Substitutions in a minibinder against a HicB-like antitoxin

The target is the HicB-like antitoxin of toxin-antitoxin system domain-containing protein from Candidatus Gottesmanbacteria, possibly a single domain of it.

Target sequence: MDTKIPELLYKMIIEEDEDGYFVASVPELPGCHTQGKSLKQVRSRIKEAIHLYLTVHKDYLKDKIKTPGSLVNFFGIEDIKIRYAQT

Starting binder sequence: PESLTPEEKELFRRLVRNAVEAEKVIQDPGASESYRYQQELYRKFNLDLAEEAKKQSTNEEEAAELIKELMEEFSQ

A model of the two together, with the target as the first chain:
């Protein structure tokens, strides 16, 4: 049995912009994101972005290895309407 | 001072290539404003990682020169 880094699980948020391009971000990794013309392209590019992020920010890798899966259940993403009052 | 490792060099190559490819899209007159904006963010993401990797690298001066050389190489 070989010792190796466990499979790491990240949540990704994918959004489609007004022109049909996809944008993906990874909430656990601040600033980690990419874009693409198709879902297939975005899925491939976000994996690379995550890998590059963890290679540079080794503290995030070390912490993720301790808890490789997501420990929280997804509850929702909502729009919150704010009315800013000038005074 | 020690030279950059092959792994460090490959990391810089990937980050700079990603940034330059994003720049090519930014400069494309056919790209939409939204897509250009996302590419600007992606370029910054890769360059910020390259800057951090340079600070952590075996040889910061060599890393700075390599980034410059790669920017020129991939832009051609």
């Amino acid at each position: 049995m070989d010792t190796k880094i466990p499979e790491l699980l990240y949540k990704m948020i994918i959004e489609e912009d007004e022109d049909g391009y996809f944008v993906a971000s990874v909430p656990e990794l601040p600033g980690c994101h990419t874009q693409g013309k198709s879902l297939k392209q975005v899925r491939s590019r976000i994996k690379e972005a995550i890998h590059l992020y963890l290679t540079v920010h080794k503290d995030y890798l070390k912490d993720k290895i301790k808890t490789p899966g997501s420990l929280v259940n997804f509850f929702g993403i909502e729009d919150i309407k704010i009315r800013y009052a000038q005074t | 001072p020690e030279s950059l490792t092959p792994e460090e060099k490959e990391l810089f190559r990937r980050l700079v290539r990603n940034a330059v490819e994003a720049e090519k899209v930014i400069q494309d007159p056919g790209a939409s404003e939204s897509y250009r904006y996302q590419q600007e963010l992606y370029r910054k993401f890769n360059l910020d990682l390259a800057e951090e990797a340079k600070k952590q690298s075996t040889n910061e001066e060599e890393a700075a020169e390599l980034i410059k050389e790669l920017m020129e190489e991939f832009s051609q």

All structures and binding outcomes here are computed predictions, not laboratory measurements.

The first step makes Leu15Phe and Tyr35Phe in the binder. Leu15, in helix 1, rests against the target's Leu52, and Tyr35, in helix 2, against its Tyr21 and Gln35. Predicted engagement of the target wanes sharply, and the starting design remains the running best. The variant has no reliable placement. A bulkier residue 15 may crowd the target's helix, or the tyrosine hydroxyl may matter; the pair cannot tell us which.

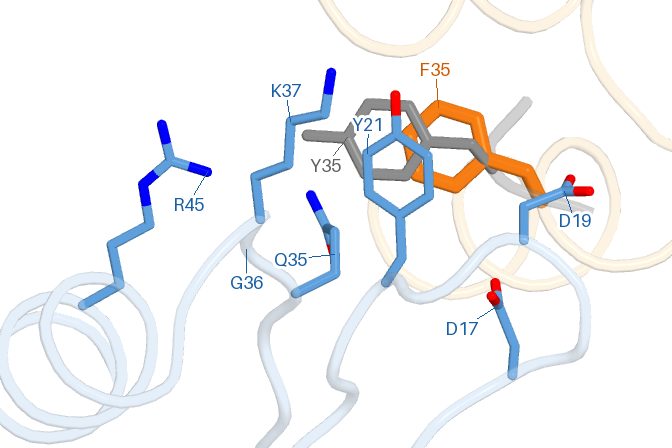
Tyr35Phe near the target's Tyr21 and Gln35, with the old side chain gray, the new one orange and target residues blue. These views use one predicted model apiece and draw its polar contacts as dashes; the text goes by what most predictions agree on, which may be fewer bonds.

Next, Tyr35Leu is paired with Gln56Trp. The binder's Gln56, in helix 2, hydrogen-bonds to the backbone of the target's Val56. Carrying both, the binder is predicted to bind less well than the running best, and they are dropped. Leu35 keeps the target's Tyr21 but loses its Gln35, while Trp56 finds no lasting partner. The lost contact and lost hydrogen bond could each contribute.

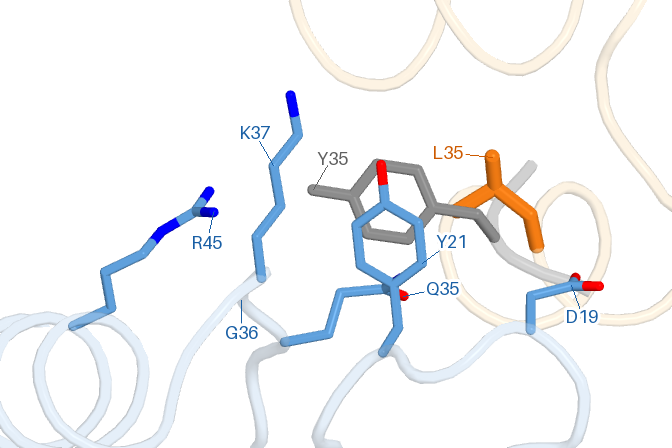
Tyr35Leu with the target's Tyr21, Gln35 and Gly36.

Ser34Gly and Ala53Gly both fall in helix 2, where Ser34 hydrogen-bonds to the target's Asp17 and Ala53 grazes its Val56. The computed result is weaker binding, so neither is kept. Gly34 makes no stable contact, and Gly53 still grazes the valine. Elsewhere, the binder's Arg14 loses its salt bridge to the target's Glu48, and Leu41 leaves the target's His33. Besides removing a hydroxyl, the glycines may loosen the helix.

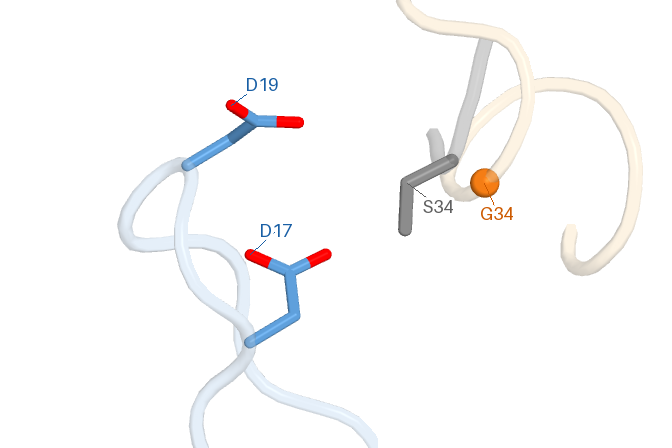
Ser34Gly with the target's Asp17 and Asp19.

Gln38Asp and Gln39Ala change neighbours in helix 2. Gln38 lies against Val23 in a target strand, and Gln39 touches and hydrogen-bonds to the target's Gln35. The prediction is an improvement, and this variant becomes the running best. Asp38 contacts the target's Val23 and Gln35, despite a like charge nearby at its Asp17, while Ala39 only brushes Gln35. The binder's Asn18 gains a hydrogen bond to the target's Glu48 as Arg14's salt bridge goes, and Tyr35 reaches the target's Gly36. Shorter side chains may let the helix settle closer.

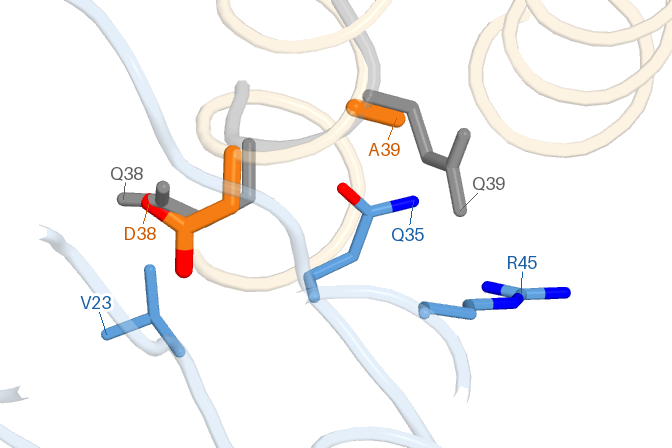
Gln38Asp and Gln39Ala with the target's Val23, Gln35 and Arg45.

The following step makes Phe45Val and Asn46Ile, midway along helix 2. Phe45 sits against the target's Gly31, Cys32, Ala49 and Tyr53, and Asn46 skims its Leu52. Modelled engagement falls steeply, and the pair is discarded. No dependable complex emerges. Both new residues branch at the beta carbon, which can be awkward in a helix and may disturb the fit.

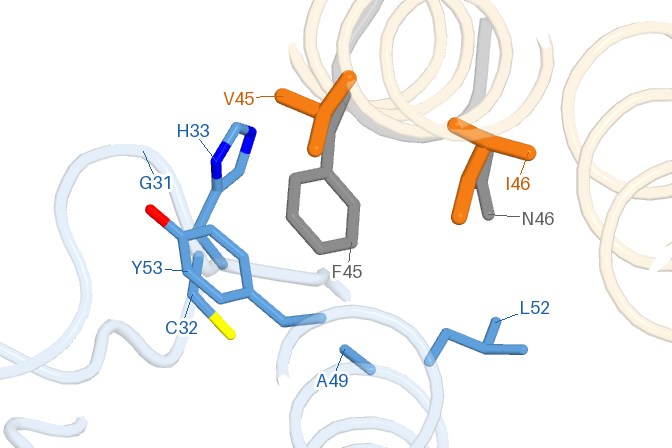
Phe45Val and Asn46Ile with the target's Gly31, Cys32, Ala49, Leu52 and Tyr53.

Tyr37Glu and Tyr42Arg replace aromatics in helix 2. Tyr37 has no regular target partner; Tyr42 lies along the target's Thr34 and Gln35 and makes a backbone hydrogen bond to its His33. With these substitutions, predicted binding improves, and both join the running best. Glu37 stays clear of the target. Arg42 hydrogen-bonds to the target's Thr34 and touches its Arg45, despite their like charges. The binder's Tyr35 gains a backbone hydrogen bond to the target's Gln35, while Ser34 loses its bond to the target's Asp17. A flexible polar side chain may suit this strand, though either substitution could be responsible.

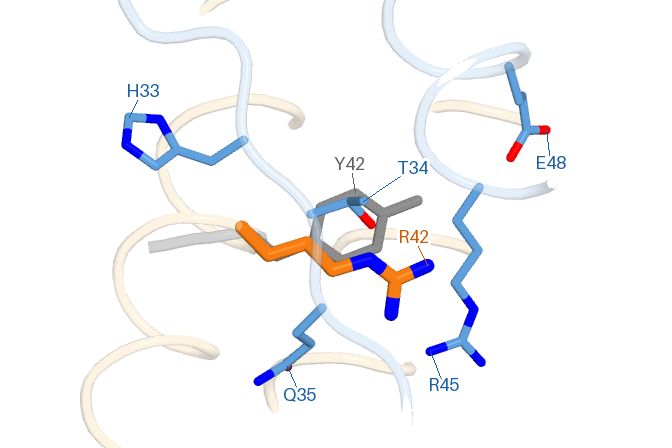
Tyr42Arg with the target's His33, Thr34, Gln35 and Arg45.

Leu15Ser and Phe45Tyr alter the binder's leucine on the target's Leu52 and the ring beside its Gly31 and Tyr53. Computed binding is far weaker, and the running best stands. The variant's position is uncertain. Serine gives up hydrophobic surface and tyrosine adds a hydroxyl in a largely nonpolar spot, so either could be costly.

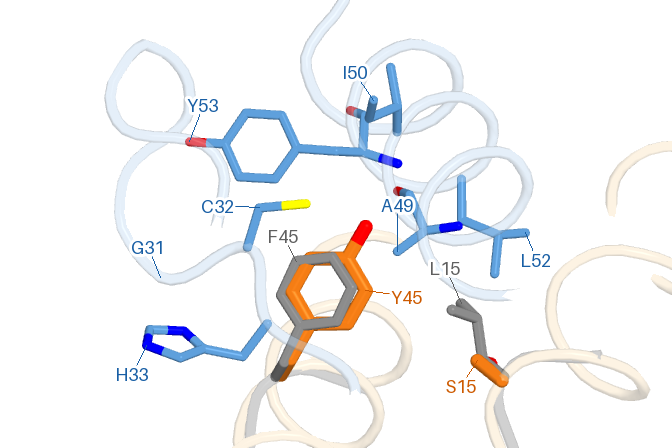
Phe45Tyr and Leu15Ser, overlaid on the earlier design's pose, with the target's Gly31, Cys32, Leu52 and Tyr53.

Asp38Gln restores the starting residue against the target's Val23, and Ala53Val enlarges a side chain that just reaches its Val56. This pair is predicted to be a large regression and is set aside. Gln38 keeps its contact, and Val53 now presses on the target's Val56. However, the binder's Leu11 and Gln56 both lose their hold on that valine, and Leu49 leaves the target's Tyr53. Val53 may act as a wedge, although the change at 38 is not excluded.

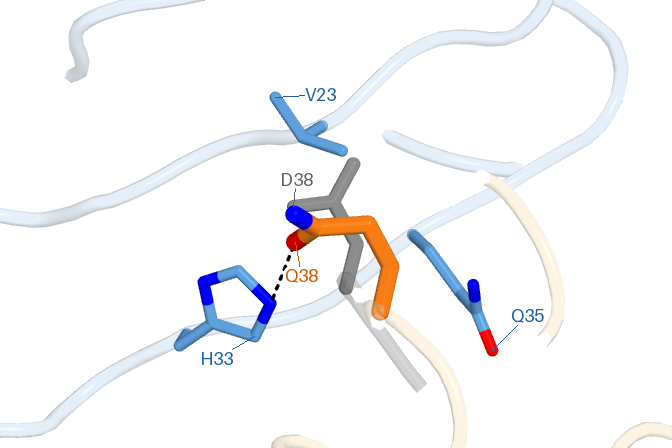
Asp38Gln with the target's Val23, His33 and Gln35.

Then come Tyr35Asp and Ala39His. The binder's Tyr35 now spans the target's Tyr21, Gln35, Gly36 and Lys37, whereas Ala39 hardly reaches its Gln35. Engagement is expected to wane greatly, and neither substitution survives. No trustworthy arrangement is found. Aspartate cannot cover the surface a ring does, and histidine may crowd the strand.

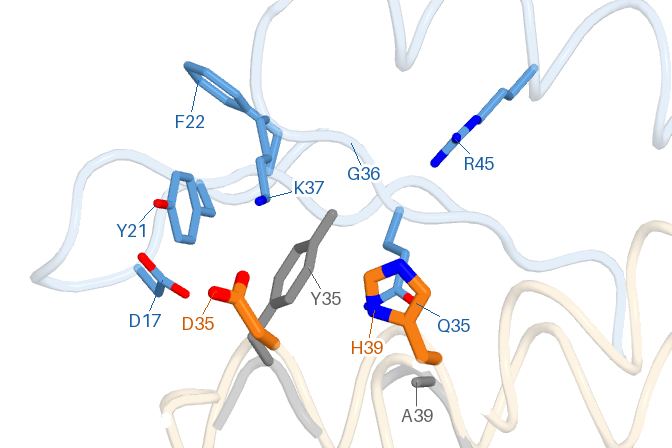
Tyr35Asp and Ala39His, overlaid on the earlier design's pose, with the target's Tyr21, Gln35, Gly36 and Lys37.

Tyr35Glu changes the same tyrosine, together with Leu49Phe. The binder's Leu49, in helix 2, nestles among Leu52, Tyr53 and Val56 of a target helix. So altered, the binder is heavily impaired in predicted binding, and the running best is retained. Its placement is unresolved. Glutamate may be unwelcome near the target's Asp17, and phenylalanine may fit the leucine's niche poorly.

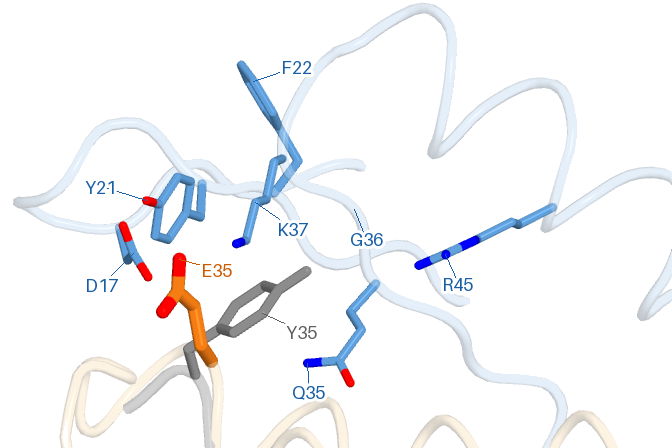
Tyr35Glu, overlaid on the earlier design's pose, with the target's Asp17, Tyr21, Gln35 and Lys37.

Ala39Gln and Phe45Trp enlarge the binder's alanine beside the target's Gln35 and its ring beside the target's Gly31 and Tyr53. The calculation gives much weaker binding, and the pair is rejected. It yields no credible pose. The starting design could dock with Gln39, so suspicion leans toward the bulky tryptophan, though the surroundings have since changed.

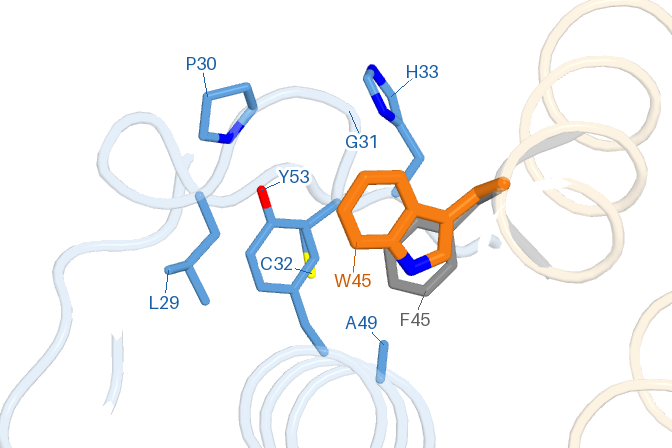
Phe45Trp, overlaid on the earlier design's pose, with the target's Pro30, Gly31, Cys32 and Tyr53.

Ala39Gln now accompanies Leu49Glu, which replaces the binder's leucine among the target's Leu52, Tyr53 and Val56. The prediction is a severe regression, leaving the running best unchanged. The variant cannot be positioned with confidence. Burying a carboxylate among hydrophobic side chains costs it its water, a plausible cause.

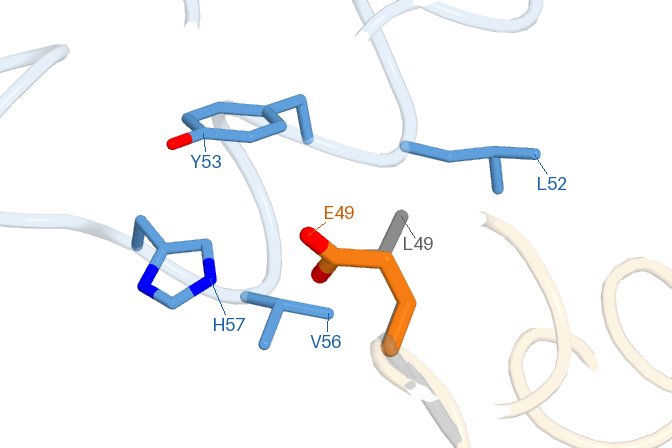
Leu49Glu, overlaid on the earlier design's pose, with the target's Leu52, Tyr53 and Val56.

Asn18Arg and Leu49Asp change the same leucine and the helix 1 asparagine that hydrogen-bonds to the target's Glu48. Predicted engagement drops drastically, and both are abandoned. There is no settled complex to inspect. Arginine could in principle pair with the glutamate, but any such benefit is probably outweighed by its bulk or by the charge at 49.

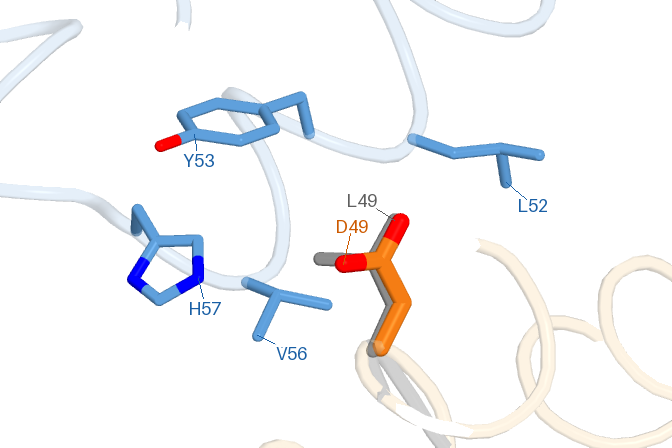
Leu49Asp, overlaid on the earlier design's pose, with the target's Leu52, Tyr53 and Val56.

Leu49Phe returns with Gln56Ser, so both the leucine and the glutamine that meet the target's Val56 are changed. Relative to the running best, the binder is modelled as binding far less well, and the pair is not kept. Its pose is again indeterminate. Serine may be too short to reach the target's backbone, and a second setback with Phe49 suggests that shape matters as well as hydrophobicity.

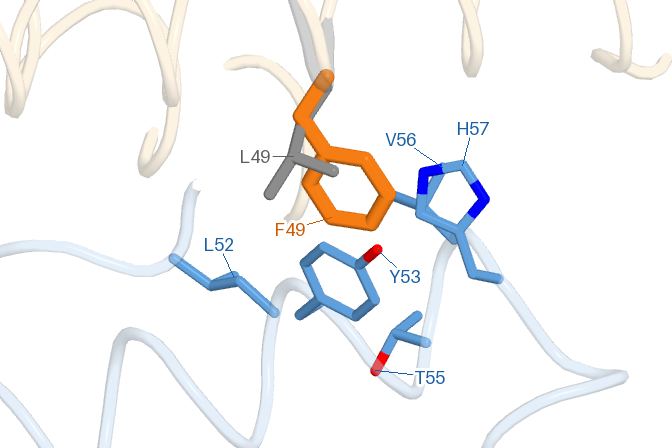
Leu49Phe, overlaid on the earlier design's pose, with the target's Leu52, Tyr53 and Val56.

Glu40Lys and Phe45Gly both lie in helix 2. Glu40 has no persistent target contact, while Phe45 still meets the target's Gly31, Cys32, Ala49 and Tyr53. Computed binding is tighter, making this the running best. Lys40 has no partner either, and Gly45 only brushes the target's Gly31. The binder's Tyr35 adds contact with the target's Val23 and a hydrogen bond to its Gly36 backbone, while leaving its Lys37. The binder's Ser32 switches its hydrogen bond from the target's Asp19 to Asp17.

The contacts at the substituted positions do not explain this gain. Removing the side chain at 45 may allow a reseating that valine, tyrosine and tryptophan do not. Each was tried with a different partner, however, and the charge reversal at 40 may also contribute.

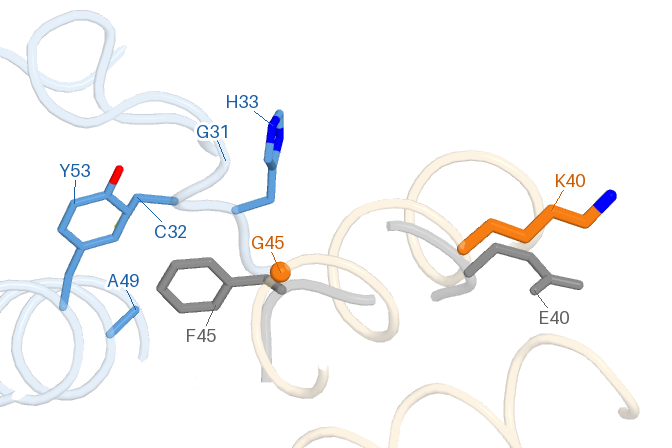
Phe45Gly and Glu40Lys with the target's Gly31, Cys32, Ala49 and Tyr53.

Asn18Lys and Ala39Thr replace the binder's hydrogen-bond partner for the target's Glu48 and the alanine skimming its Gln35. A large regression is predicted, and neither is adopted. The variant lacks a reliable binding position. Lysine may be too long to reproduce the asparagine's bond, and branched threonine may crowd the strand or strain the helix.

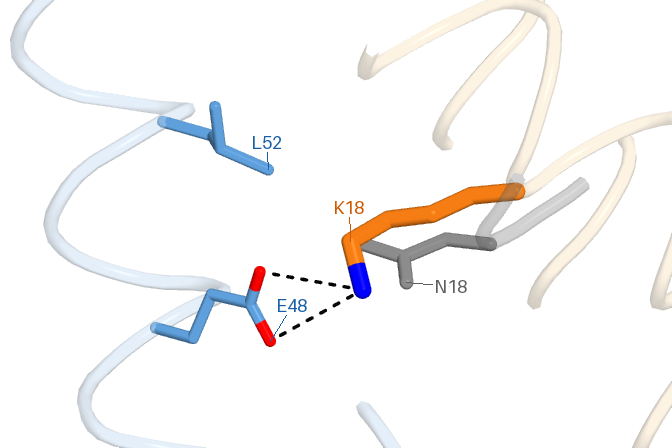
Asn18Lys with the target's Glu48 and Leu52.

Glu21Pro and Leu49Ala affect both helices. Glu21, in helix 1, forms a salt bridge with the target's Arg45, and Leu49 now rests on its Tyr53 and Val56. Modelled engagement wanes markedly, so the running best holds. No convincing complex results. Proline removes the charge and tends to break helices, while alanine probably leaves a hydrophobic gap.

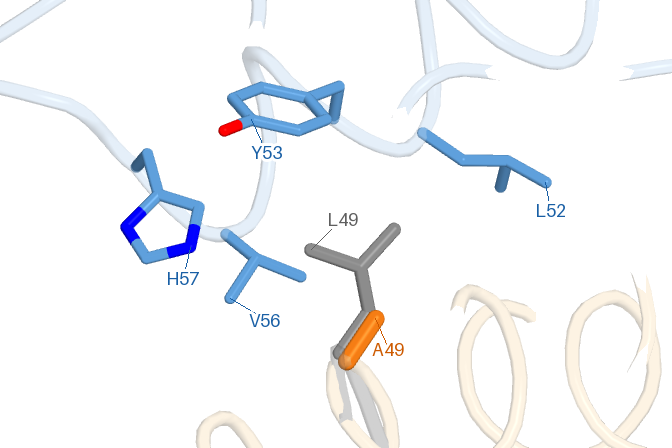
Leu49Ala, overlaid on the earlier design's pose, with the target's Leu52, Tyr53 and Val56.

The best design overall carries Tyr37Glu, Gln38Asp, Gln39Ala, Glu40Lys, Tyr42Arg and Phe45Gly. It is predicted to bind far better than the starting design, with a confidently modelled interface.

Final binder sequence: PESLTPEEKELFRRLVRNAVEAEKVIQDPGASESYREDAKLRRKGNLDLAEEAKKQSTNEEEAAELIKELMEEFSQ

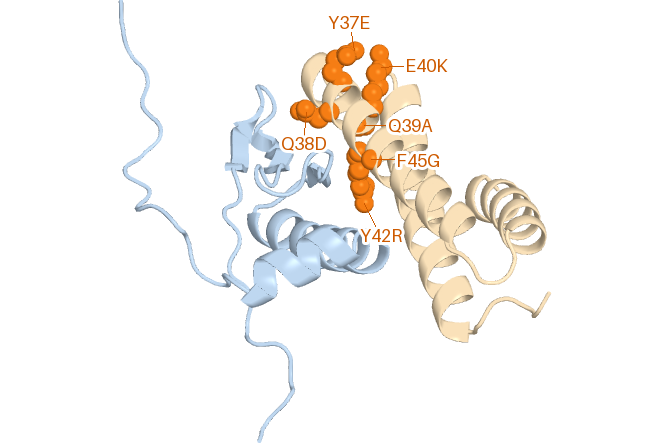
The whole final complex, with the target pale blue, the binder pale orange and side chains that differ from the start as orange spheres.

Since every step pairs substitutions, preferences at single positions are inferences. On the target's helical patch of Leu52, Thr55, Tyr53 and Val56, the predictions favor leucines at binder positions 11, 15 and 49, with Gln56 bonding to the target's backbone and alanine retained at 53. Nearby, they favor the binder's Asn18 facing the target's Glu48, and Glu21 facing its Arg45.

On the target's strands, they favor tyrosine at binder position 35, covering the target's Tyr21, Val23, Gln35 and Gly36. The binder's Asp38, Leu41 and Arg42 meet the target's Val23, His33 and Thr34 respectively, while serines at 32 and 34 hydrogen-bond to its Asp17 and Glu18. The favored design has very small residues at 39 and 45.

The predictions argue against replacing the binder's Tyr35 or Leu15, putting acidic, aromatic or tiny residues at 49, placing long basic side chains at 18, and adding bulk at 39, 45 or 53.